Biochemist: The target is a luciferase domain-containing protein from Bacteroidota, possibly just one domain of it.

Its sequence is: MKLEITNEIENIILQWKETSATDGDFGLREFLFRGKEIGHIHSNGELDISFGNKLTKMLLSQNLVQQHLYVPETSITYKVSSEEQIPFAISLLRFSYILVLKKFCENDKQSITIFETELIKLPKSLSSIYLNIK

The starting design, a 72-residue minibinder, is: QYLRDALRRITRRIVEEYGVEPYARSLYNFLEDQFADALDNPSRADSGAVEREADRLLREALDAARRRLGRR

Predicted starting complex, target first:
Amino acid sequence: MKLEITNEIENIILQWKETSATDGDFGLREFLFRGKEIGHIHSNGELDISFGNKLTKMLLSQNLVQQHLYVPETSITYKVSSEEQIPFAISLLRFSYILVLKKFCENDKQSITIFETELIKLPKSLSSIYLNIK
Amino acid sequence: QYLRDALRRITRRIVEEYGVEPYARSLYNFLEDQFADALDNPSRADSGAVEREADRLLREALDAARRRLGRR
């Protein structure tokens, strides 16, 4: 069950430009964009994403994610227990991907195009957070 | 790169000591965030001080988590 959900998430993420997946140095299934980790998922379906202090606070205020067990001030956890939760898990990973993309947009027109395309795919709960961090 | 490898080694050692290996990646990511400036400018960083502080920060985070879990 959890393995099938994890594989479906991975298959979707790997369709994104310049993403990869690995079992990394820590033995977790890690999702990378241009070598930068955008999230990882445990075998029990817990998705962890390191959004940093400000975004973690904002995401937690939505009551849609949980605090990370060990680094609650800088990371969120989203436990994927059913296929119905996969779209939001993908949206969280897309948000992380977009934040990494933003760092390249000063110097790369292709990154700007991808960034704008992916930003409109975010659900309102996440896109409103992005718009408010400016 | 040497500094990132050091942070990885410290993370593995501490998570093994605390028995929390499944969370090693998130704890390492926490260190990357805390030491972003040093990682961006490694020639200006005091690597010994970074390593000692990383050790302290991880132990502090794990000790705090144990207190939260022990209250449940």

What is the site like?

Structural biologist: The target's strands present charged and polar residues, including E30, K36, E37, H40, H42 and S50. Its loops add F26, T74 and a largely hydrophobic stretch from H68 to P72. All structures and effects here come from computation, not from experiment.

Biochemist: With the start as the incumbent, what does T11Y+P22Y do?

Structural biologist: Predicted binding is about the same, so neither swap is kept. In binder helix 1, Y11 gives up the threonine's contact with target F26. In the following loop, Y22 rests against target F26 and H42, where proline only grazed L28 and H42. Gains and losses may cancel.

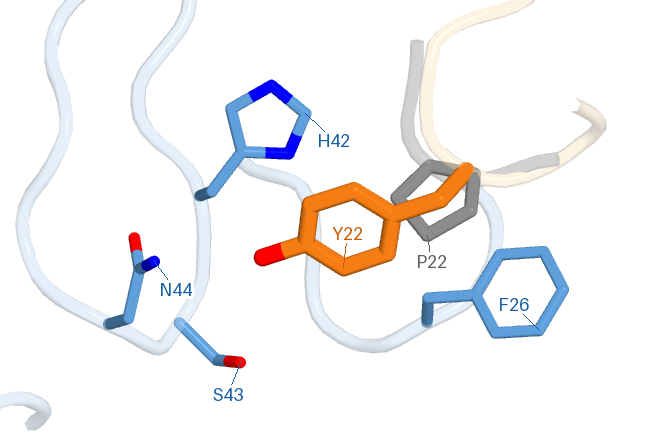
P22Y near target F26 and H42, with the old side chain gray, the new one orange and target residues blue. In every panel, a dashed line is a polar contact in that particular model; the description keeps to bonds found in a majority of the models.

Biochemist: And S26L+A61F?

Structural biologist: Predicted binding is far weaker. Binder S26, in helix 2, hydrogen-bonds to target H40 and H68, while A61, in helix 3, just brushes target Y70. Leucine cannot make those bonds, a plausible cause, but the design has no reliable pose to inspect.

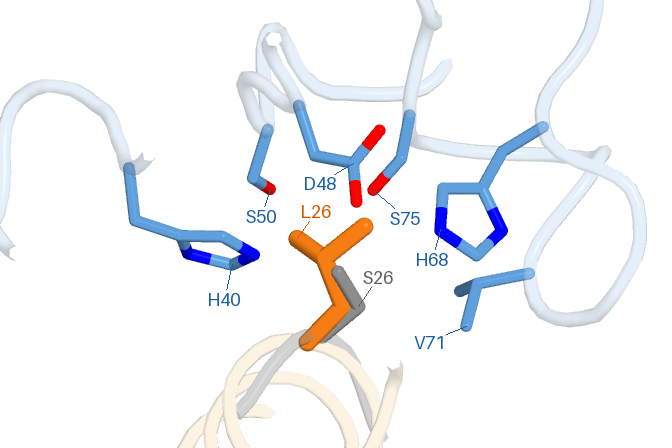
S26L beside target H40, H68 and V71.

Biochemist: What about R25S+N29H, both in helix 2?

Structural biologist: That design scores far below the incumbent. Binder R25 forms salt bridges with target E30 and E37, and N29 hydrogen-bonds to target E37 and S50. The new arrangement is uncertain, but serine lacks arginine's reach and charge, and histidine may not fit where the amide does.

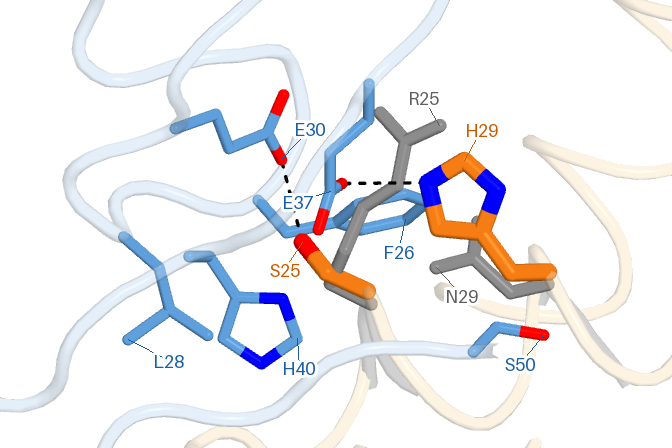
R25S+N29H with target E30, E37, H40 and S50.

Biochemist: How does N29D+R68K fare?

Structural biologist: It is predicted to impair binding severely, and no trustworthy pose emerges. Aspartate would put a negative charge beside target E37, where asparagine can donate a hydrogen bond. Binder R68, in helix 3, bonds to the backbone of target L69 and lies against P72, which lysine may not reproduce.

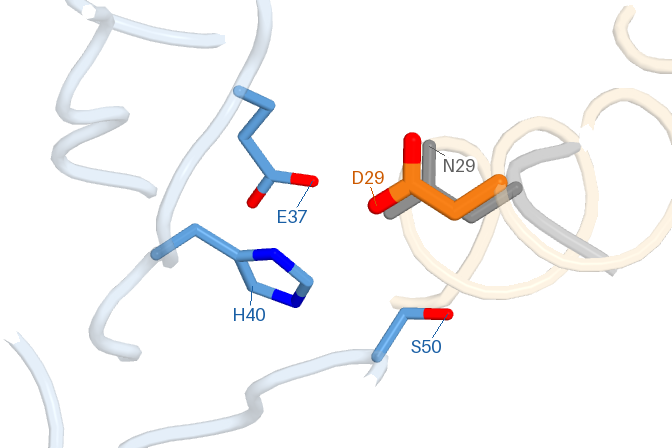
N29D near target E37, H40 and S50.

Biochemist: And V20F+Y23A, in the binder's loop?

Structural biologist: It scores level with the incumbent, which stays. Both positions still touch target Y70, although alanine loses the tyrosine's contacts with target H42 and L69. The ring at binder position 23 thus seems dispensable, at least alongside F20.

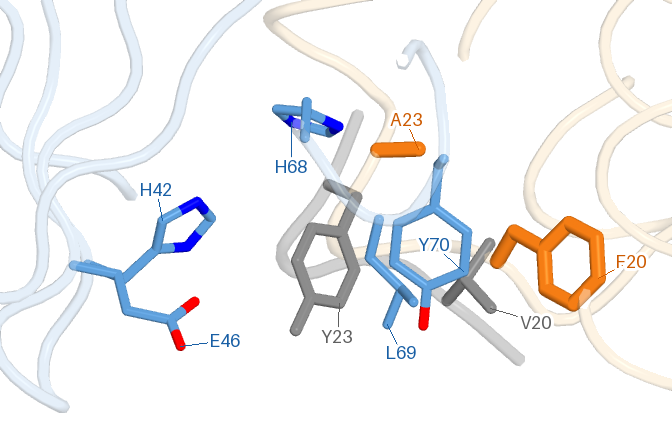
V20F+Y23A with target H42, L69 and Y70.

Biochemist: What happens with Y23F+S26F?

Structural biologist: The design is predicted to bind far more weakly, and its placement is unresolved. Binder Y23 loses only a hydroxyl, whereas S26 trades its small hydrogen-bonding group for a bulky ring. I suspect crowding at target H40 and H68, though neither swap is isolated.

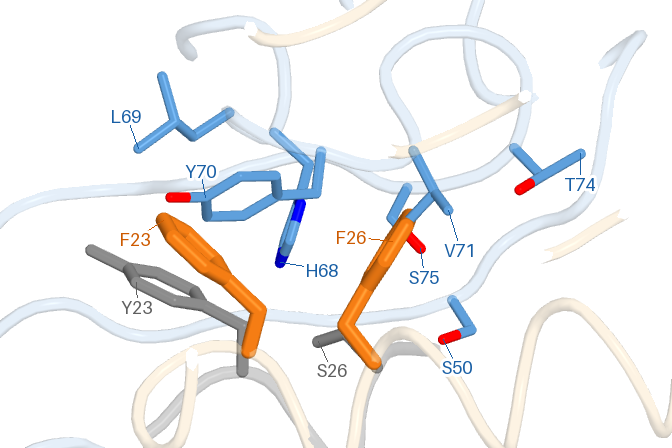
Y23F+S26F laid onto the earlier design's pose, near target H68, L69, Y70 and V71.

Biochemist: And Y23L+R68V?

Structural biologist: Predicted binding is much weaker, with no dependable pose. Valine cannot replace the arginine's hydrogen bond to the target L69 backbone, and leucine may fit target H42, L69 and Y70 differently from tyrosine. Since binder position 23 tolerates alanine in another pair, I lean toward R68V as the cause.

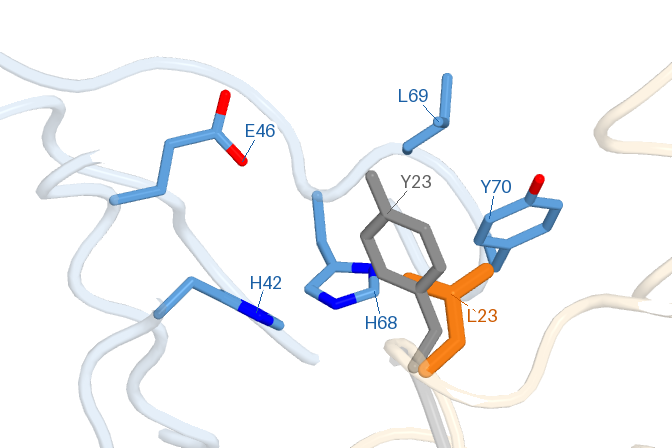
Y23L superimposed on the earlier design's pose, beside target H42, L69 and Y70.

Biochemist: What does V20F+A61Y give?

Structural biologist: It scores below the incumbent. Binder V20 sits against target Y70, and A61 lies at that ring's fringe. Two added aromatics might crowd it, but the new geometry is unsettled. V20F is tolerated with Y23A, which suggests A61Y or the combination is responsible.

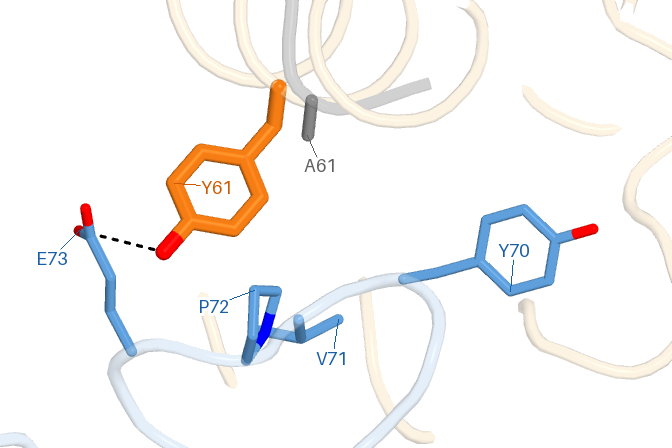
A61Y next to target Y70, V71 and P72.

Biochemist: How about D33I+R66A?

Structural biologist: Predicted binding is far stronger, and this design becomes the incumbent. In binder helix 2, D33 hardly reaches target T74, whereas I33 packs against it. Isoleucine plausibly suits the threonine's methyl group and avoids burying a charge. Binder position 66, in helix 3, makes no lasting target contact either way, but could contribute indirectly.

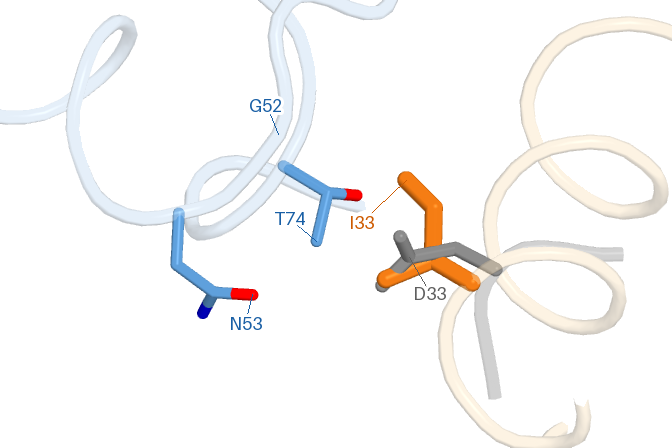
D33I near target G52, N53 and T74.

Biochemist: On that background, what does S26L+L62D do?

Structural biologist: It is predicted to impair binding greatly, leaving the pose undefined. Leucine again removes the hydroxyl that bonds to target H40 and H68. In binder helix 3, aspartate puts a charge where L62 covers target Y70. Either could be costly.

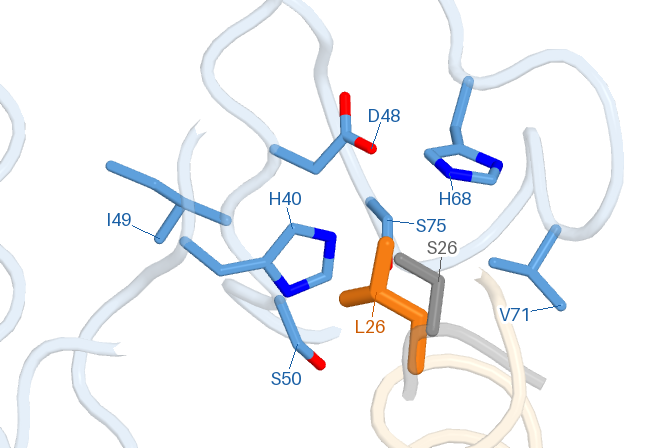
S26L among target H40, D48, S50 and H68.

Biochemist: And L27Y+Y28I, in helix 2?

Structural biologist: That design is predicted to bind more weakly. Binder Y27 engages target Y70 and V71, which leucine only skimmed, and hydrogen-bonds to the Y70 backbone. However, I28 loses the tyrosine's contact with target F26, and binder L62 leaves target Y70. Those losses may outweigh the new bond.

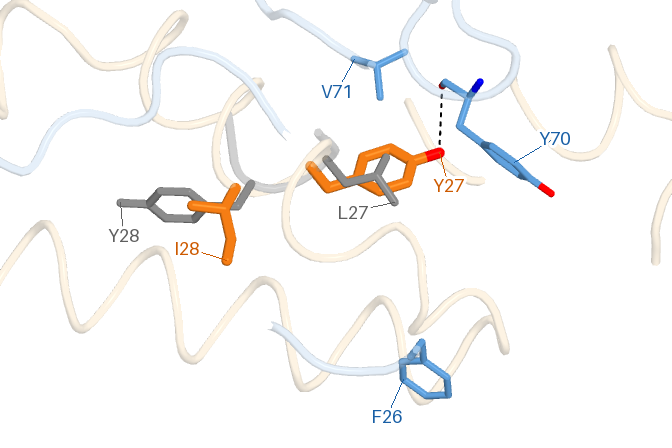
L27Y+Y28I with target F26, Y70 and V71.

Biochemist: What about V20L+P22R?

Structural biologist: Predicted binding is essentially unchanged, and the incumbent stands. Binder L20 meets target Y70 as valine does, and R22 gains contact with target F26, while binder R12 and A24 lose it. The packing seems merely redistributed.

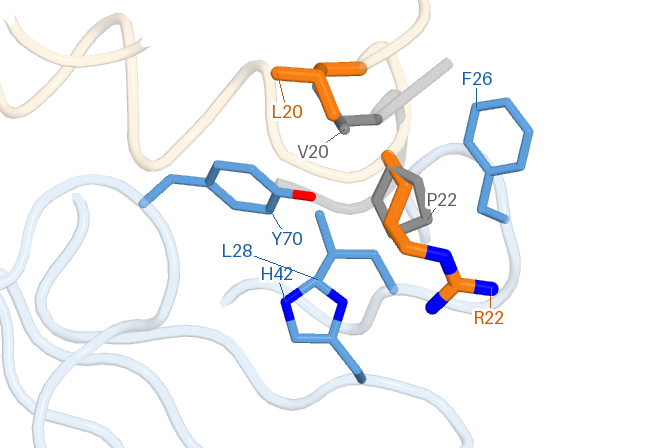
V20L+P22R near target F26, L28, H42 and Y70.

Biochemist: And V20L+N29V?

Structural biologist: This one scores far below the incumbent. Binder L20 keeps contact with target Y70, and V29 still touches target S50, but the asparagine's hydrogen bonds to target E37 and S50 are gone. With V20L tolerated in the previous design, those bonds are the likely explanation.

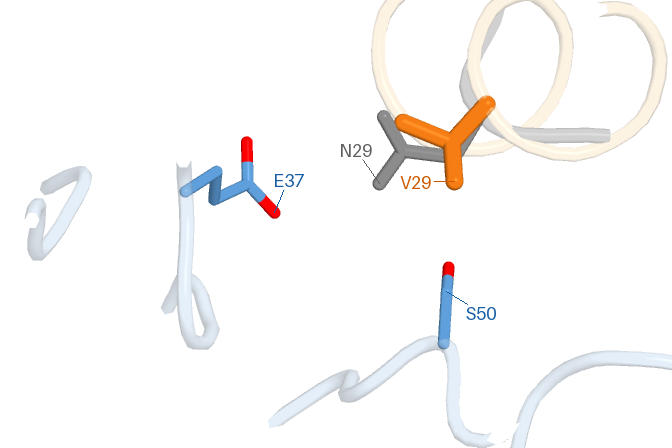
N29V beside target E37 and S50.

Biochemist: How does S26G+R68E compare?

Structural biologist: Predicted binding is much weaker. Glycine forfeits the bonds to target H40 and H68, so smallness alone may not suffice. Binder E68 loses the arginine's hold on target L69 and P72, and the binder's own L69 also parts from target L69. Both swaps may share the blame.

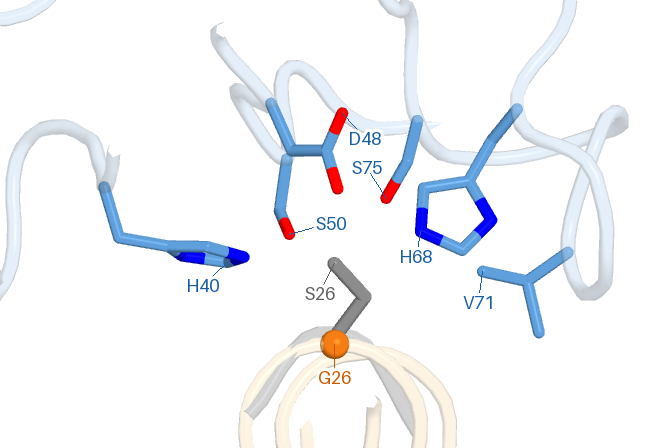
S26G with target H40, H68 and V71.

Biochemist: What of Q34A+A65V?

Structural biologist: The pair is predicted to impair binding. In binder helix 2, A34 loses only a glancing contact with target T74. In helix 3, V65 adds target L69 to alanine's contact with Y70, but binder Y23 comes off target H42, and binder R68 off target P72. The extra bulk may displace its neighbours.

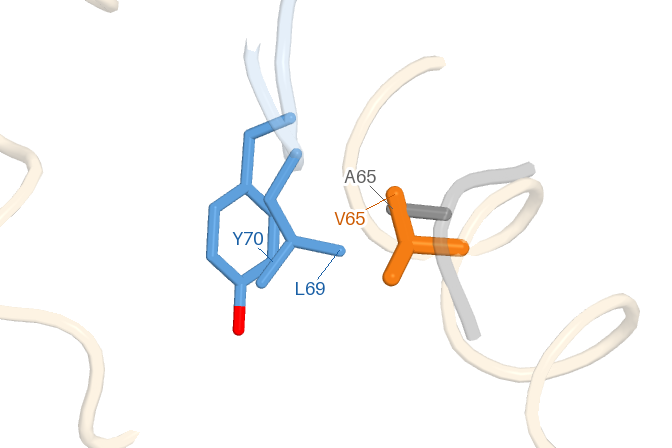
A65V beside target L69 and Y70.

Biochemist: And V15A+E16R, in helix 1?

Structural biologist: The design is predicted to bind more tightly and takes over as the incumbent. Neither position contacts the target steadily, before or after. Target F26 exchanges binder R12 and A24 for E21 and P22, but a similar shift occurs in designs that do not improve, so the contacts leave this gain unexplained.

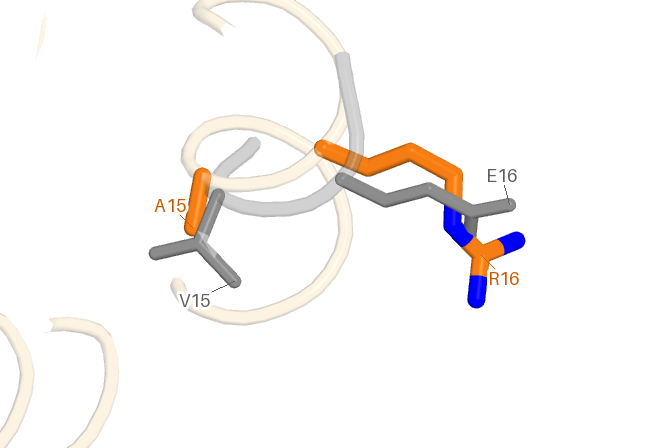
V15A+E16R, with no target residue close enough to be drawn.

Biochemist: What does S26P+F30Y do from there?

Structural biologist: Predicted binding is weaker. Binder P26 nestles against target H40 and H68 without serine's hydrogen bonds, while Y30, in helix 2, keeps phenylalanine's contacts with target V71 and T74. Binder Y23 gains a bond to target E46, but N29 loses target S50 and E32 its salt bridge to target K36. Proline may disturb the helix's polar network.

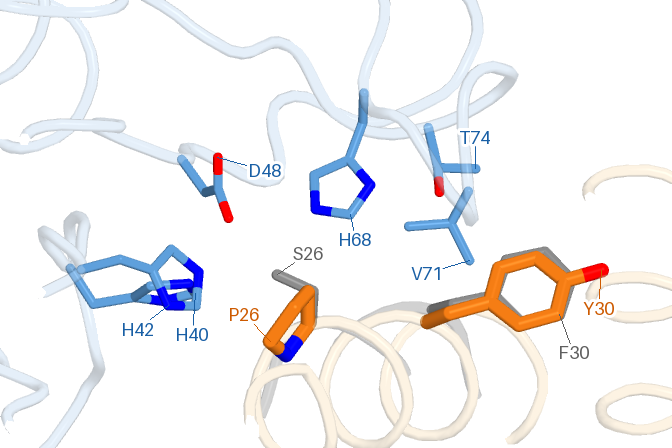
S26P+F30Y near target H40, H68, V71 and T74.

Biochemist: Which design is best overall?

Structural biologist: The one carrying V15A+E16R+D33I+R66A, predicted to bind far more tightly than the start, with a confidently modelled interface.

Its sequence is: QYLRDALRRITRRIAREYGVEPYARSLYNFLEIQFADALDNPSRADSGAVEREADRLLREALDAAARRLGRR

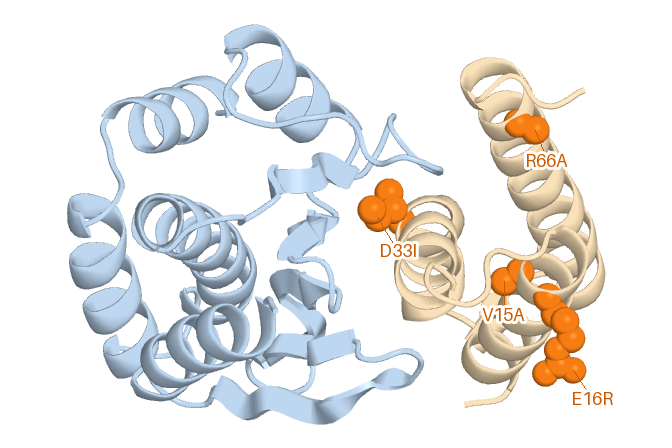
The whole final complex, with the target pale blue, the binder pale orange and side chains that differ from the start as orange spheres.

Biochemist: So what does this target want from a binder?

Structural biologist: The predictions favor a polar centre on binder helix 2: arginine at 25 for target E30 and E37, serine at 26 for target H40 and H68, asparagine at 29 for target E37 and S50, and glutamate at 32 opposite target K36.

Around it, they favor hydrophobic packing: binder F30 on target V71 and T74, I33 on target S50 and T74, and binder V20, Y23, L62 and A65 around target Y70. Binder R68 adds a hydrogen bond to that target loop's backbone. The binder's own loop, which also covers target F26, accepts more variety.

Because the swaps come in pairs, individual roles remain inferences. Still, the predictions argue against replacing binder R25, S26, N29 or R68, putting a charge at 62, or adding bulk at 61 or 65. They favor keeping the polar bonds intact while extending nonpolar contact toward target T74.